# Antibody mutations at the UPF0102 interface

The target is the UPF0102 protein CFX1CAM_1078 from Chloroflexota.

Target sequence: MTYQKRIGKIGEAIAAKHLASKGYQILDQNFTSRFGEIDLVALDKDCVAFVEVKTRTSVGFGHPEESITESKLEKLENTALLWLEAHPEAPDDWRIDVIAILLDHQDNLRELKHFVNTI

Starting antibody Fv, with heavy and light chains each numbered sequentially: VH: EVQLVQSGAEVKKPGESLKISCKGSGYTFTSSTIGWVRQMPGKGLEWMGMIFHRNSKTYYSEKFKVQVTISADKSISTAYLQWSSLKASDTAMYYCARSDYRNPNPLAYWGQGTLVTVSS VL: DIVMTQTPLSLSVTPGQPASISCRSSQSLVSSNGITFLHWYLQKPGQSPQLLIYEASNRESGVPDRFSGSGSGTDFTLKISRVEAEDVGVYYCMQSRDGTITFGQGTKVEIK

Predicted structure:
């Protein structure tokens, strides 16, 4: 397992725990479509949140990049729509969120920012 | 059973508009995608684009994105492919195709095709 | 766009004999979590394409077990263990990686 893949998995686990603590129900993880991938799918009451998790370490200065390019947003949106096609029982309301995670050098959570409805 | 039934063959002149249809049945139309595939005479298959039925979002192949319009009417379970001004080079067989819910979404169901002939 | 190259483009087979069709992509069709975006279709004369194999190796429901698919990365193969008269037509590989779908050029299979 590569370093980036390892810290990505740690970040996703932290994000899932954060969402659960806020009352979300985790519906899916690492959903892959022909357009791209979605890290987490979670139910927030009657709304499906498709969550992009961005994870960085404190090895250098800076924070995880919170913004998403227009191209990446289109891929996420298309992937979300395919997930919804596969789950007709899911609510009609949905959104895309970003969770930015900063880990220290021991892989412990240093900072978490949850950006709701980034599109 | 899943069925995609397309509108009948068309004979048109260059410059005319055209809208062909694909009516789906035997599945939940509101939570699916419909794509369009062109086959020029004697040639292979070319994917043109698709529509997400849930919110009518379209996604086009770069080659086709300004040449055609893909749309749908959920109330009658029908998707459409439309030209505002036909060219002789638009002469082809046009298929609609639907993926099922399987990831990675193969095109599992196909309409019977609509032959479009554009000639002076 | 991902370029799909099929070989051969034409194949003439004695009934009962095997056939093999190769498909190569210009980029890997396998995602980071192991999903393969490569599919095989048969278009019989006068008919719409029909799905034979999805995700490189899975037979679609109703497809005879003489059809099999294999491969990974950029190199994929469709095999017919014993070609029958009903198997004639044009075979296409299709990639669905990165949103835009592209097909191979097609391989015409005939009985000699």
């Amino acid at each position: 397992m590569t370093y980036q893949k390892r810290i990505g998995k740690i970040g996703e686990a932290i994000a899932a725990k954060h969402l659960a603590s806020k009352g979300y129900q985790i519906l899916d993880q690492n959903f892959t479509s022909r357009f791209g991938e979605i890290d987490l799918v979670a139910l927030d009451k009657d709304c499906v949140a498709f969550v992009e998790v961005k994870t960085r370490t404190s090895v250098g200065f800076g924070h995880p990049e919170e913004s998403i390019t227009e191209s990446k947003l289109e891929k996420l949106e298309n992937t979300a729509l395919l997930w919804l096609e596969a789950h007709p029982e899911a609510p009609d309301d949905w959104r895309i969120d970003v969770i930015a995670i900063l880990l220290d050098h021991q892989d412990n959570l240093r900072e978490l920012k949850h950006f709701v409805n980034t599109i | 059973e899943v069925q995609l039934v397309q509108s009948g063959a068309e004979v048109k002149k260059p410059g005319e508009s055209l809208k062909i249809s694909c009516k789906g049945s035997g599945y939940t139309f509101t939570s699916s995608t419909i794509g369009w595939v062109r086959q020029m005479p004697g040639k292979g298959l070319e994917w043109m684009g698709m529509i997400f039925h849930r919110n009518s979002k379209t996604y086009y192949s770069e080659k086709f994105k300004v040449q055609v319009t893909i749309s749908a009417d959920k109330s009658i379970s029908t998707a459409y492919l439309q030209w505002s001004s036909l060219k002789a080079s638009d002469t082809a067989m046009y298929y609609c195709a639907r993926s099922d819910y399987r990831n990675p979404n193969p095109l599992a169901y196909w309409g019977q095709g609509t032959l479009v002939t554009v000639s002076s | 766009d991902i370029v799909m190259t099929q070989t051969p483009l034409s194949l003439s087979v004695t009934p009962g004999q095997p056939a093999s069709i190769s498909c190569r992509s210009s980029q890997s069709l396998v995602s980071s979590n192991g999903i393969t975006f490569l599919h095989w279709y048969l278009q019989k004369p006068g008919q719409s394409p029909q799905l034979l194999i999805y995700e490189a190796s899975n037979r679609e429901s109703g497809v005879p077990d003489r059809f099999s698919g294999s491969g990974s990365g950029t190199d994929f193969t469709l095999k017919i263990s014993r070609v029958e008269a009903e198997d004639v037509g044009v075979y296409y590989c299709m990639q669905s990686r990165d949103g835009t779908i592209t097909f191979g050029q097609g391989t015409k299979v005939e009985i000699k």

All structures and binding effects here are predicted by computation, not measured.

## The heavy and light loops

Problem: Heavy Arg54 touches target Leu84 and forms a salt bridge with Asp92; light Asn33 hydrogen-bonds to target Thr32. Is binding impaired by heavy R54G with light N33D?

Solution: Yes, severely, the prediction says. No reliable pose emerges. Losing the salt bridge may matter, but either mutation could be responsible.

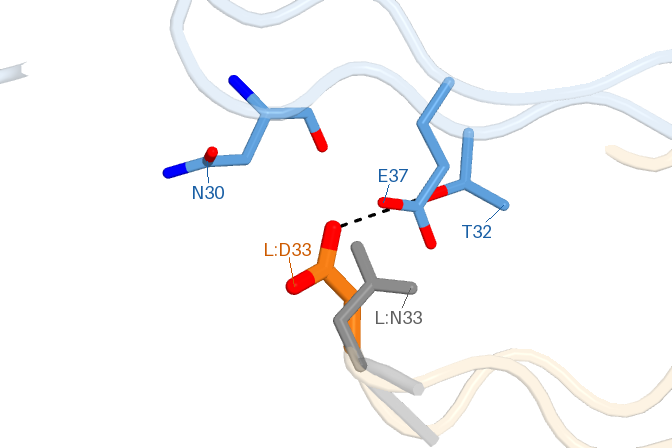
Light N33D near target Asn30, Thr32 and Glu37, with the old side chain gray, the new one orange and target residues blue. Here and below, any dashes link polar atoms that lie close in one sampled model; the text follows the consensus of the predictions, so the two can differ.

Problem: Heavy Asn103 has no steady contact, light Ser32 hydrogen-bonds to target Glu37, and the light Gly99 backbone bonds to target Arg34. Tighter or looser binding after heavy N103Y with light S32K and G99Y?

Solution: Much looser, as modelled. The pose is uncertain, though three larger side chains might crowd the interface.

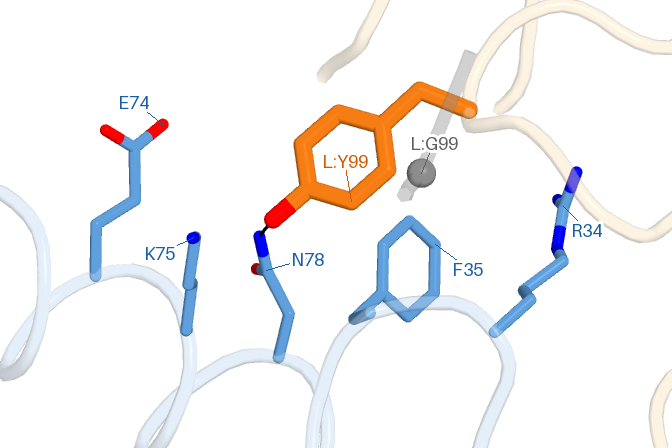
Light G99Y near target Arg34 and Phe35.

Problem: Heavy Ser31 grazes target Glu85, and light Ser96 grazes target Arg34. What's the verdict on heavy S31R with light S96Q?

Solution: Unfavorable: far weaker predicted binding. With no dependable pose, contacts cannot explain the loss.

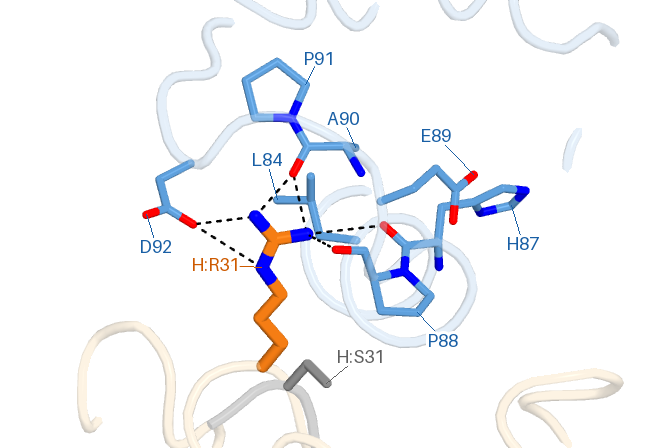
Heavy S31R near target Leu84, Pro88 and Asp92.

Problem: The heavy Thr33 backbone bonds to target Glu85, heavy Phe52 nestles against target Phe35, Asn78, Leu81 and Leu82, and heavy Asn105 lacks a steady partner. What happens with heavy T33L, F52Y and N105S?

Solution: Binding is expected to deteriorate sharply, and no clear pose forms. A tyrosine hydroxyl may suit that largely hydrophobic patch poorly, but its effect is not isolated.

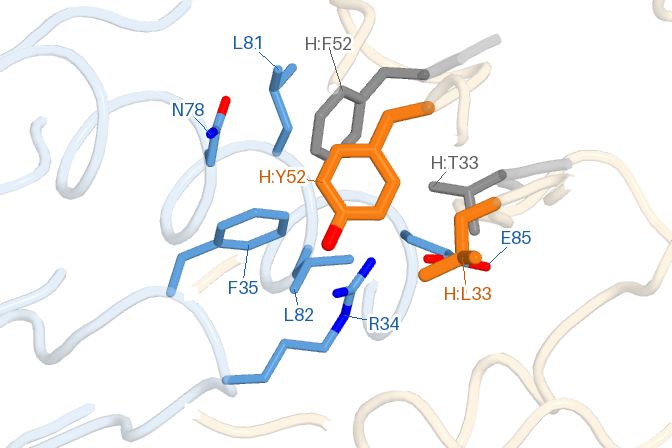
Heavy F52Y and T33L, overlaid on the baseline pose, near target Phe35, Leu81 and Glu85.

## The heavy loops around target Glu85 and Arg34

Problem: Heavy Tyr101 rests against target Ala86. True or false: heavy Y101G strengthens binding.

Solution: True, predicted binding improves, and this design replaces the start as the baseline. Glycine only brushes target Glu85 and Ala86, so its contacts do not explain the gain. Removing the ring may let CDR-H3 settle differently.

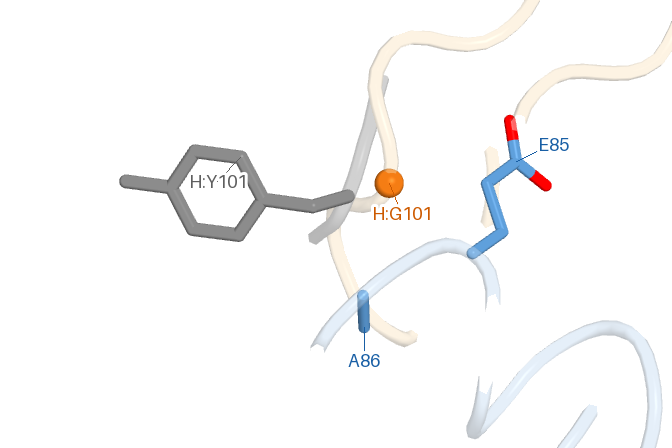
Heavy Y101G near target Glu85 and Ala86.

Problem: Heavy Asn105 now touches target Leu82, while heavy His53 and Ala108 make no steady contact. Is binding impaired by heavy H53L, N105E and A108K?

Solution: Not at all; it is predicted to improve, and all three join the baseline. Heavy Glu105 keeps the contact and adds a salt bridge to target Arg34, while heavy Leu53 and Lys108 stay unengaged. The charge pair may outweigh repulsion from nearby target Glu85 and a lost contact between light Phe37 and target Thr32, though no single mutation can be credited.

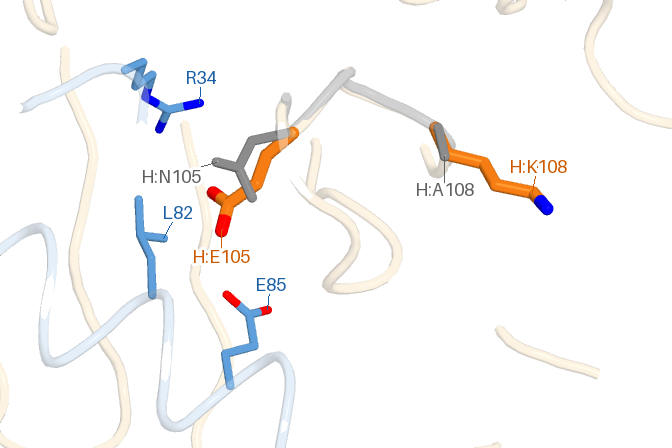
Heavy N105E and A108K with target Arg34, Leu82 and Glu85.

Problem: Heavy Ser31 skims target Glu85, which also bonds to the heavy Thr33 backbone. Tighter or looser after heavy S31Q and T33S?

Solution: Tighter, by prediction, so both enter the baseline. Heavy Gln31 hydrogen-bonds to the target backbone at Leu84 and Glu85 and touches Pro88. Heavy Ser33 keeps the backbone bond and adds another to target Glu85. Glutamine's reach and serine's compact hydroxyl plausibly suit this helix end.

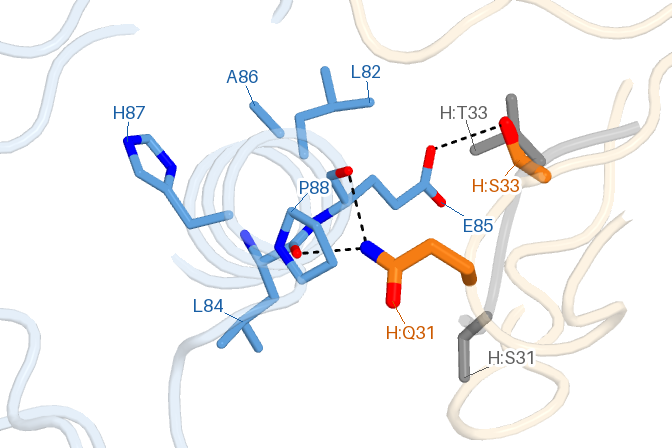
Heavy S31Q and T33S near target Leu84, Glu85 and Pro88.

Problem: Heavy Glu105 lies against target Leu82 and forms a salt bridge with Arg34. What's the verdict on heavy E105V?

Solution: Indifferent: no real predicted change, so the baseline stays. Valine has no steady contact, heavy Ser33 loses its extra bond, and heavy Asn103 leaves target Phe31. Gains elsewhere may compensate: heavy Ser99 bonds to target Glu85, while heavy Pro106 and light Asp98 engage target Arg34.

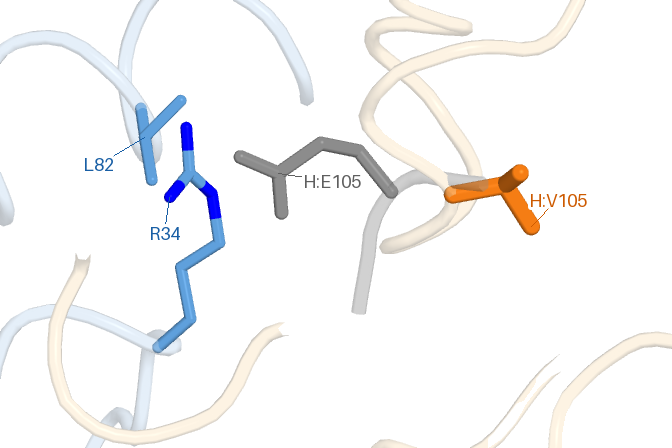
Heavy E105V near target Arg34 and Leu82.

## CDR-H2 and the surrounding loops

Problem: Heavy Arg54 lies along target Leu81 and Leu84 and pairs with Asp92; light Ile35 grazes target Thr32. What happens with heavy R54L and light I35T?

Solution: Predicted binding falls steeply. Heavy Leu54 keeps both leucine contacts but loses the salt bridge, light Thr35 has no steady partner, and heavy Gln31 loses its bond to target Glu85. This suggests that hydrophobic packing alone cannot replace arginine.

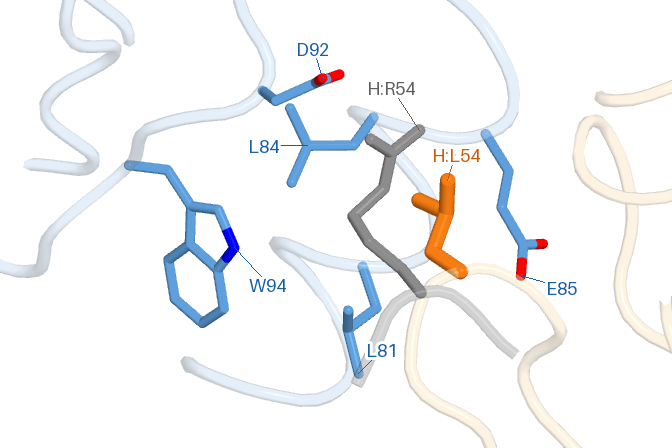
Heavy R54L near target Leu81, Leu84 and Asp92.

Problem: Heavy Tyr59 leans on target Phe35. True or false: heavy Y59Q strengthens binding.

Solution: False; computed binding is essentially unchanged, and the baseline stands. Glutamine keeps that contact and hydrogen-bonds to target Glu74, perhaps gaining little over the bonds both could make with water.

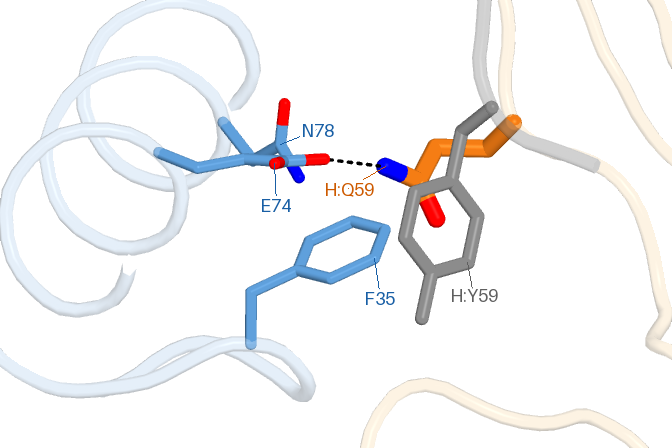
Heavy Y59Q near target Phe35 and Glu74.

Problem: Heavy Ser33 bonds twice to target Glu85, while heavy Arg54 and Glu105 pair with target Asp92 and Arg34, respectively. Is binding impaired by heavy S33T, R54K and E105G?

Solution: Yes, greatly, as modelled. Threonine keeps only the backbone bond, lysine retains the salt bridge but loses target Leu81, and glycine scarcely reaches target Arg34. Heavy Gln31 also loses both hydrogen bonds. These losses probably add up.

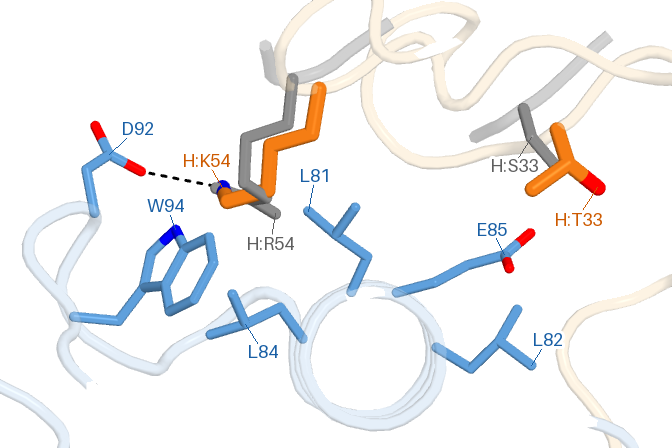
Heavy R54K and S33T near target Leu81, Glu85 and Asp92.

Problem: Heavy Tyr59 contacts target Phe35; heavy Asn103 touches target Phe31 and bonds to the Thr32 backbone. Tighter or looser after heavy Y59L and N103Q?

Solution: Neither, really, in the prediction, so neither is kept. Both packing contacts survive, but the bond to target Thr32 goes, as does the extra heavy Ser33 bond. A salt bridge from heavy Lys57 to target Glu77 and a backbone bond from light Asp98 to target Arg34 may offset this.

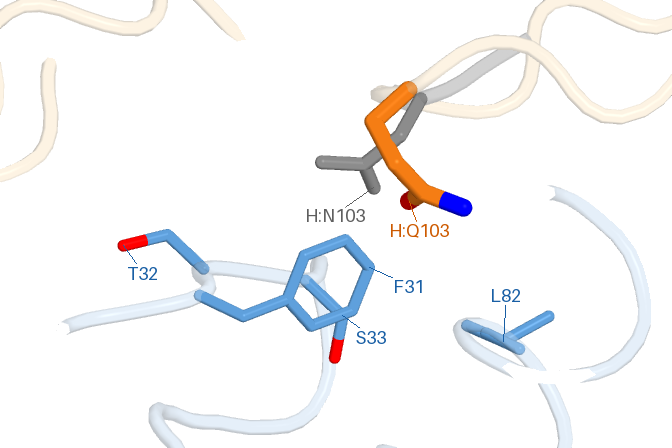
Heavy N103Q near target Phe31 and Thr32.

Problem: Heavy Gln31 bonds to the target backbone at Leu84 and Glu85; heavy Phe52 sits among target Phe35, Asn78, Leu81 and Leu82. What's the verdict on heavy Q31D with F52V?

Solution: Unfavorable: much weaker computed binding, without a trustworthy pose. Valine may underfill the patch, and aspartate may repel target Glu85.

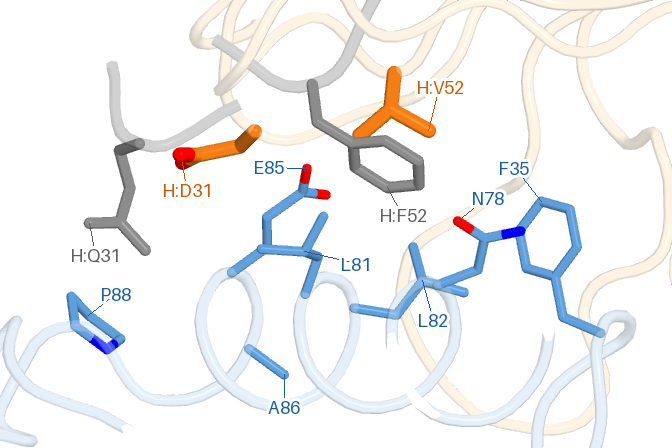
Heavy F52V and Q31D near target Phe35, Leu81, Glu85 and Pro88.

Problem: Heavy Phe52 covers that same patch, and light Ser96 now rests against target Arg34. What happens with heavy F52N and light S96Q?

Solution: Binding is predicted to deteriorate badly, leaving the pose unresolved. Polar asparagine likely replaces the ring poorly, but light S96Q also appears in an earlier weakened design and could contribute.

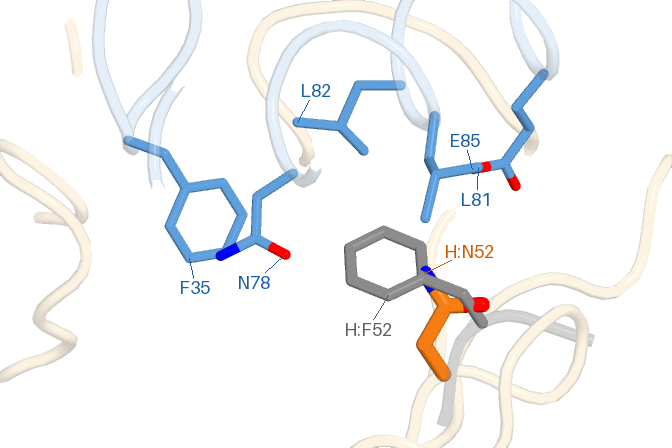
Heavy F52N near target Phe35, Leu81 and Leu82.

Problem: Heavy Arg54 and Glu105 form salt bridges with target Asp92 and Arg34, respectively. True or false: heavy R54F with E105Y strengthens binding.

Solution: False; modelled binding gets far weaker. Phenylalanine touches target Leu81, Asp92 and Trp94, while tyrosine meets target Leu82 and bonds to its backbone. These contacts apparently cannot make up for losing both salt bridges and both heavy Gln31 hydrogen bonds.

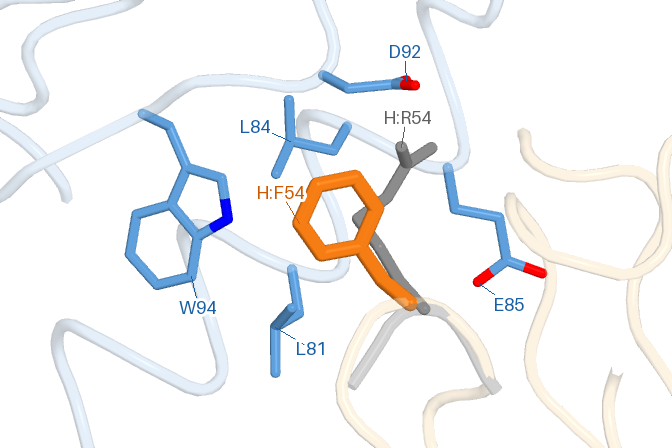
Heavy R54F near target Leu81, Asp92 and Trp94.

Problem: Heavy Arg54 spans target Leu81, Leu84 and Asp92, light Ser31 brushes target Thr32, and light Gly99 bonds twice to target Arg34. Is binding impaired by heavy R54K with light S31F and G99Q?

Solution: Yes, the predicted loss is large. Lysine again keeps the salt bridge but loses target Leu81. Light Phe31 meets target Thr32, and light Gln99 trades one bond for contact with target Phe35. Light Asn33 loses its hydrogen bond, while light Phe37 and heavy Lys57 shed contacts. Charge alone may not replace arginine, or the bulkier light loops may shift the fit.

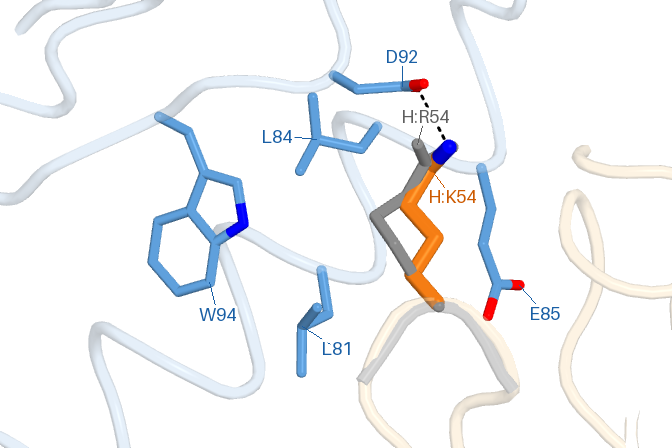
Heavy R54K near target Leu81, Leu84 and Asp92.

Problem: Heavy Asn55 touches target Leu81, heavy Tyr59 meets target Phe35, and heavy Asn103 engages target Phe31 and Thr32. Tighter or looser after heavy N55I, Y59S and N103L?

Solution: Neither; predicted binding stays level, and the baseline holds. Isoleucine keeps target Leu81, serine hardly reaches target Phe35, and leucine keeps target Phe31 without the Thr32 bond. Heavy Lys57 gains a possibly compensating salt bridge to target Glu77.

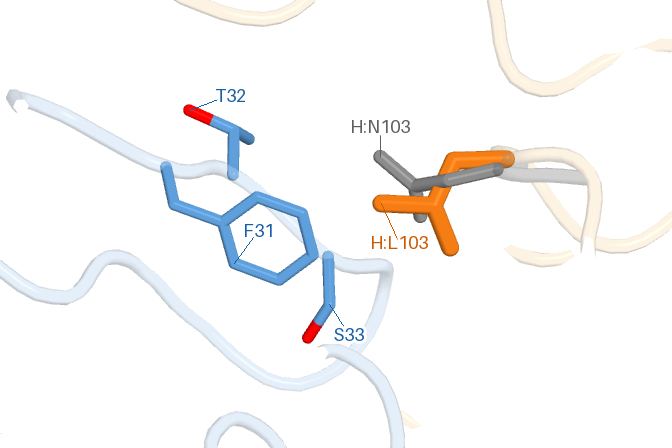
Heavy N103L near target Phe31, Thr32 and Ser33.

## The whole interface

The best design carries heavy S31Q, T33S, H53L, Y101G, N105E and A108K, with the light chain unchanged. It is predicted to bind far better than the start, with a confidently modelled interface.

Final sequence: VH: EVQLVQSGAEVKKPGESLKISCKGSGYTFTQSSIGWVRQMPGKGLEWMGMIFLRNSKTYYSEKFKVQVTISADKSISTAYLQWSSLKASDTAMYYCARSDGRNPEPLKYWGQGTLVTVSS VL: DIVMTQTPLSLSVTPGQPASISCRSSQSLVSSNGITFLHWYLQKPGQSPQLLIYEASNRESGVPDRFSGSGSGTDFTLKISRVEAEDVGVYYCMQSRDGTITFGQGTKVEIK

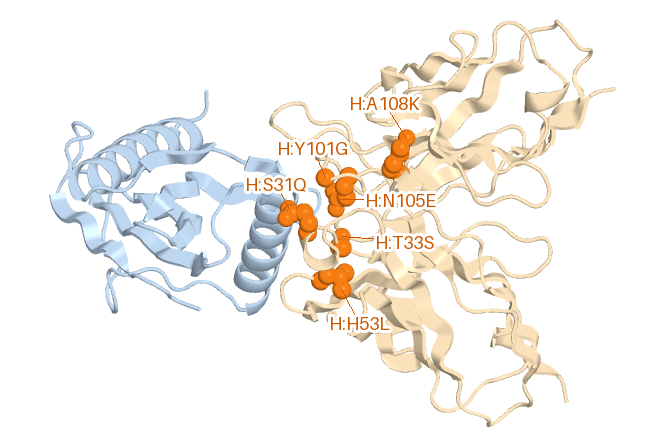
The final complex, with the target pale blue, the antibody pale orange and mutated side chains as orange spheres.

The predictions favor a hydrophobic ring, heavy Phe52, against target Phe35, Leu81 and Leu82, and a long cation, heavy Arg54, reaching across target Leu81 and Leu84 to Asp92. Every design replacing either fares far worse, even with tyrosine or lysine, though always alongside other mutations.

Around target Glu85, they favor hydrogen bonding from heavy Gln31 and Ser33, and glycine over tyrosine at heavy 101. Target Arg34 is held by heavy Glu105 and light Phe37, Ser96, Gly99 and Ile101, although valine does about as well at heavy 105. Heavy 55, 59 and 103 accept both polar and aliphatic side chains.

The models argue against enlarging light Ser96 or Gly99, again on evidence from combined mutations, and against trading the heavy Arg54 salt bridge for hydrophobic packing alone.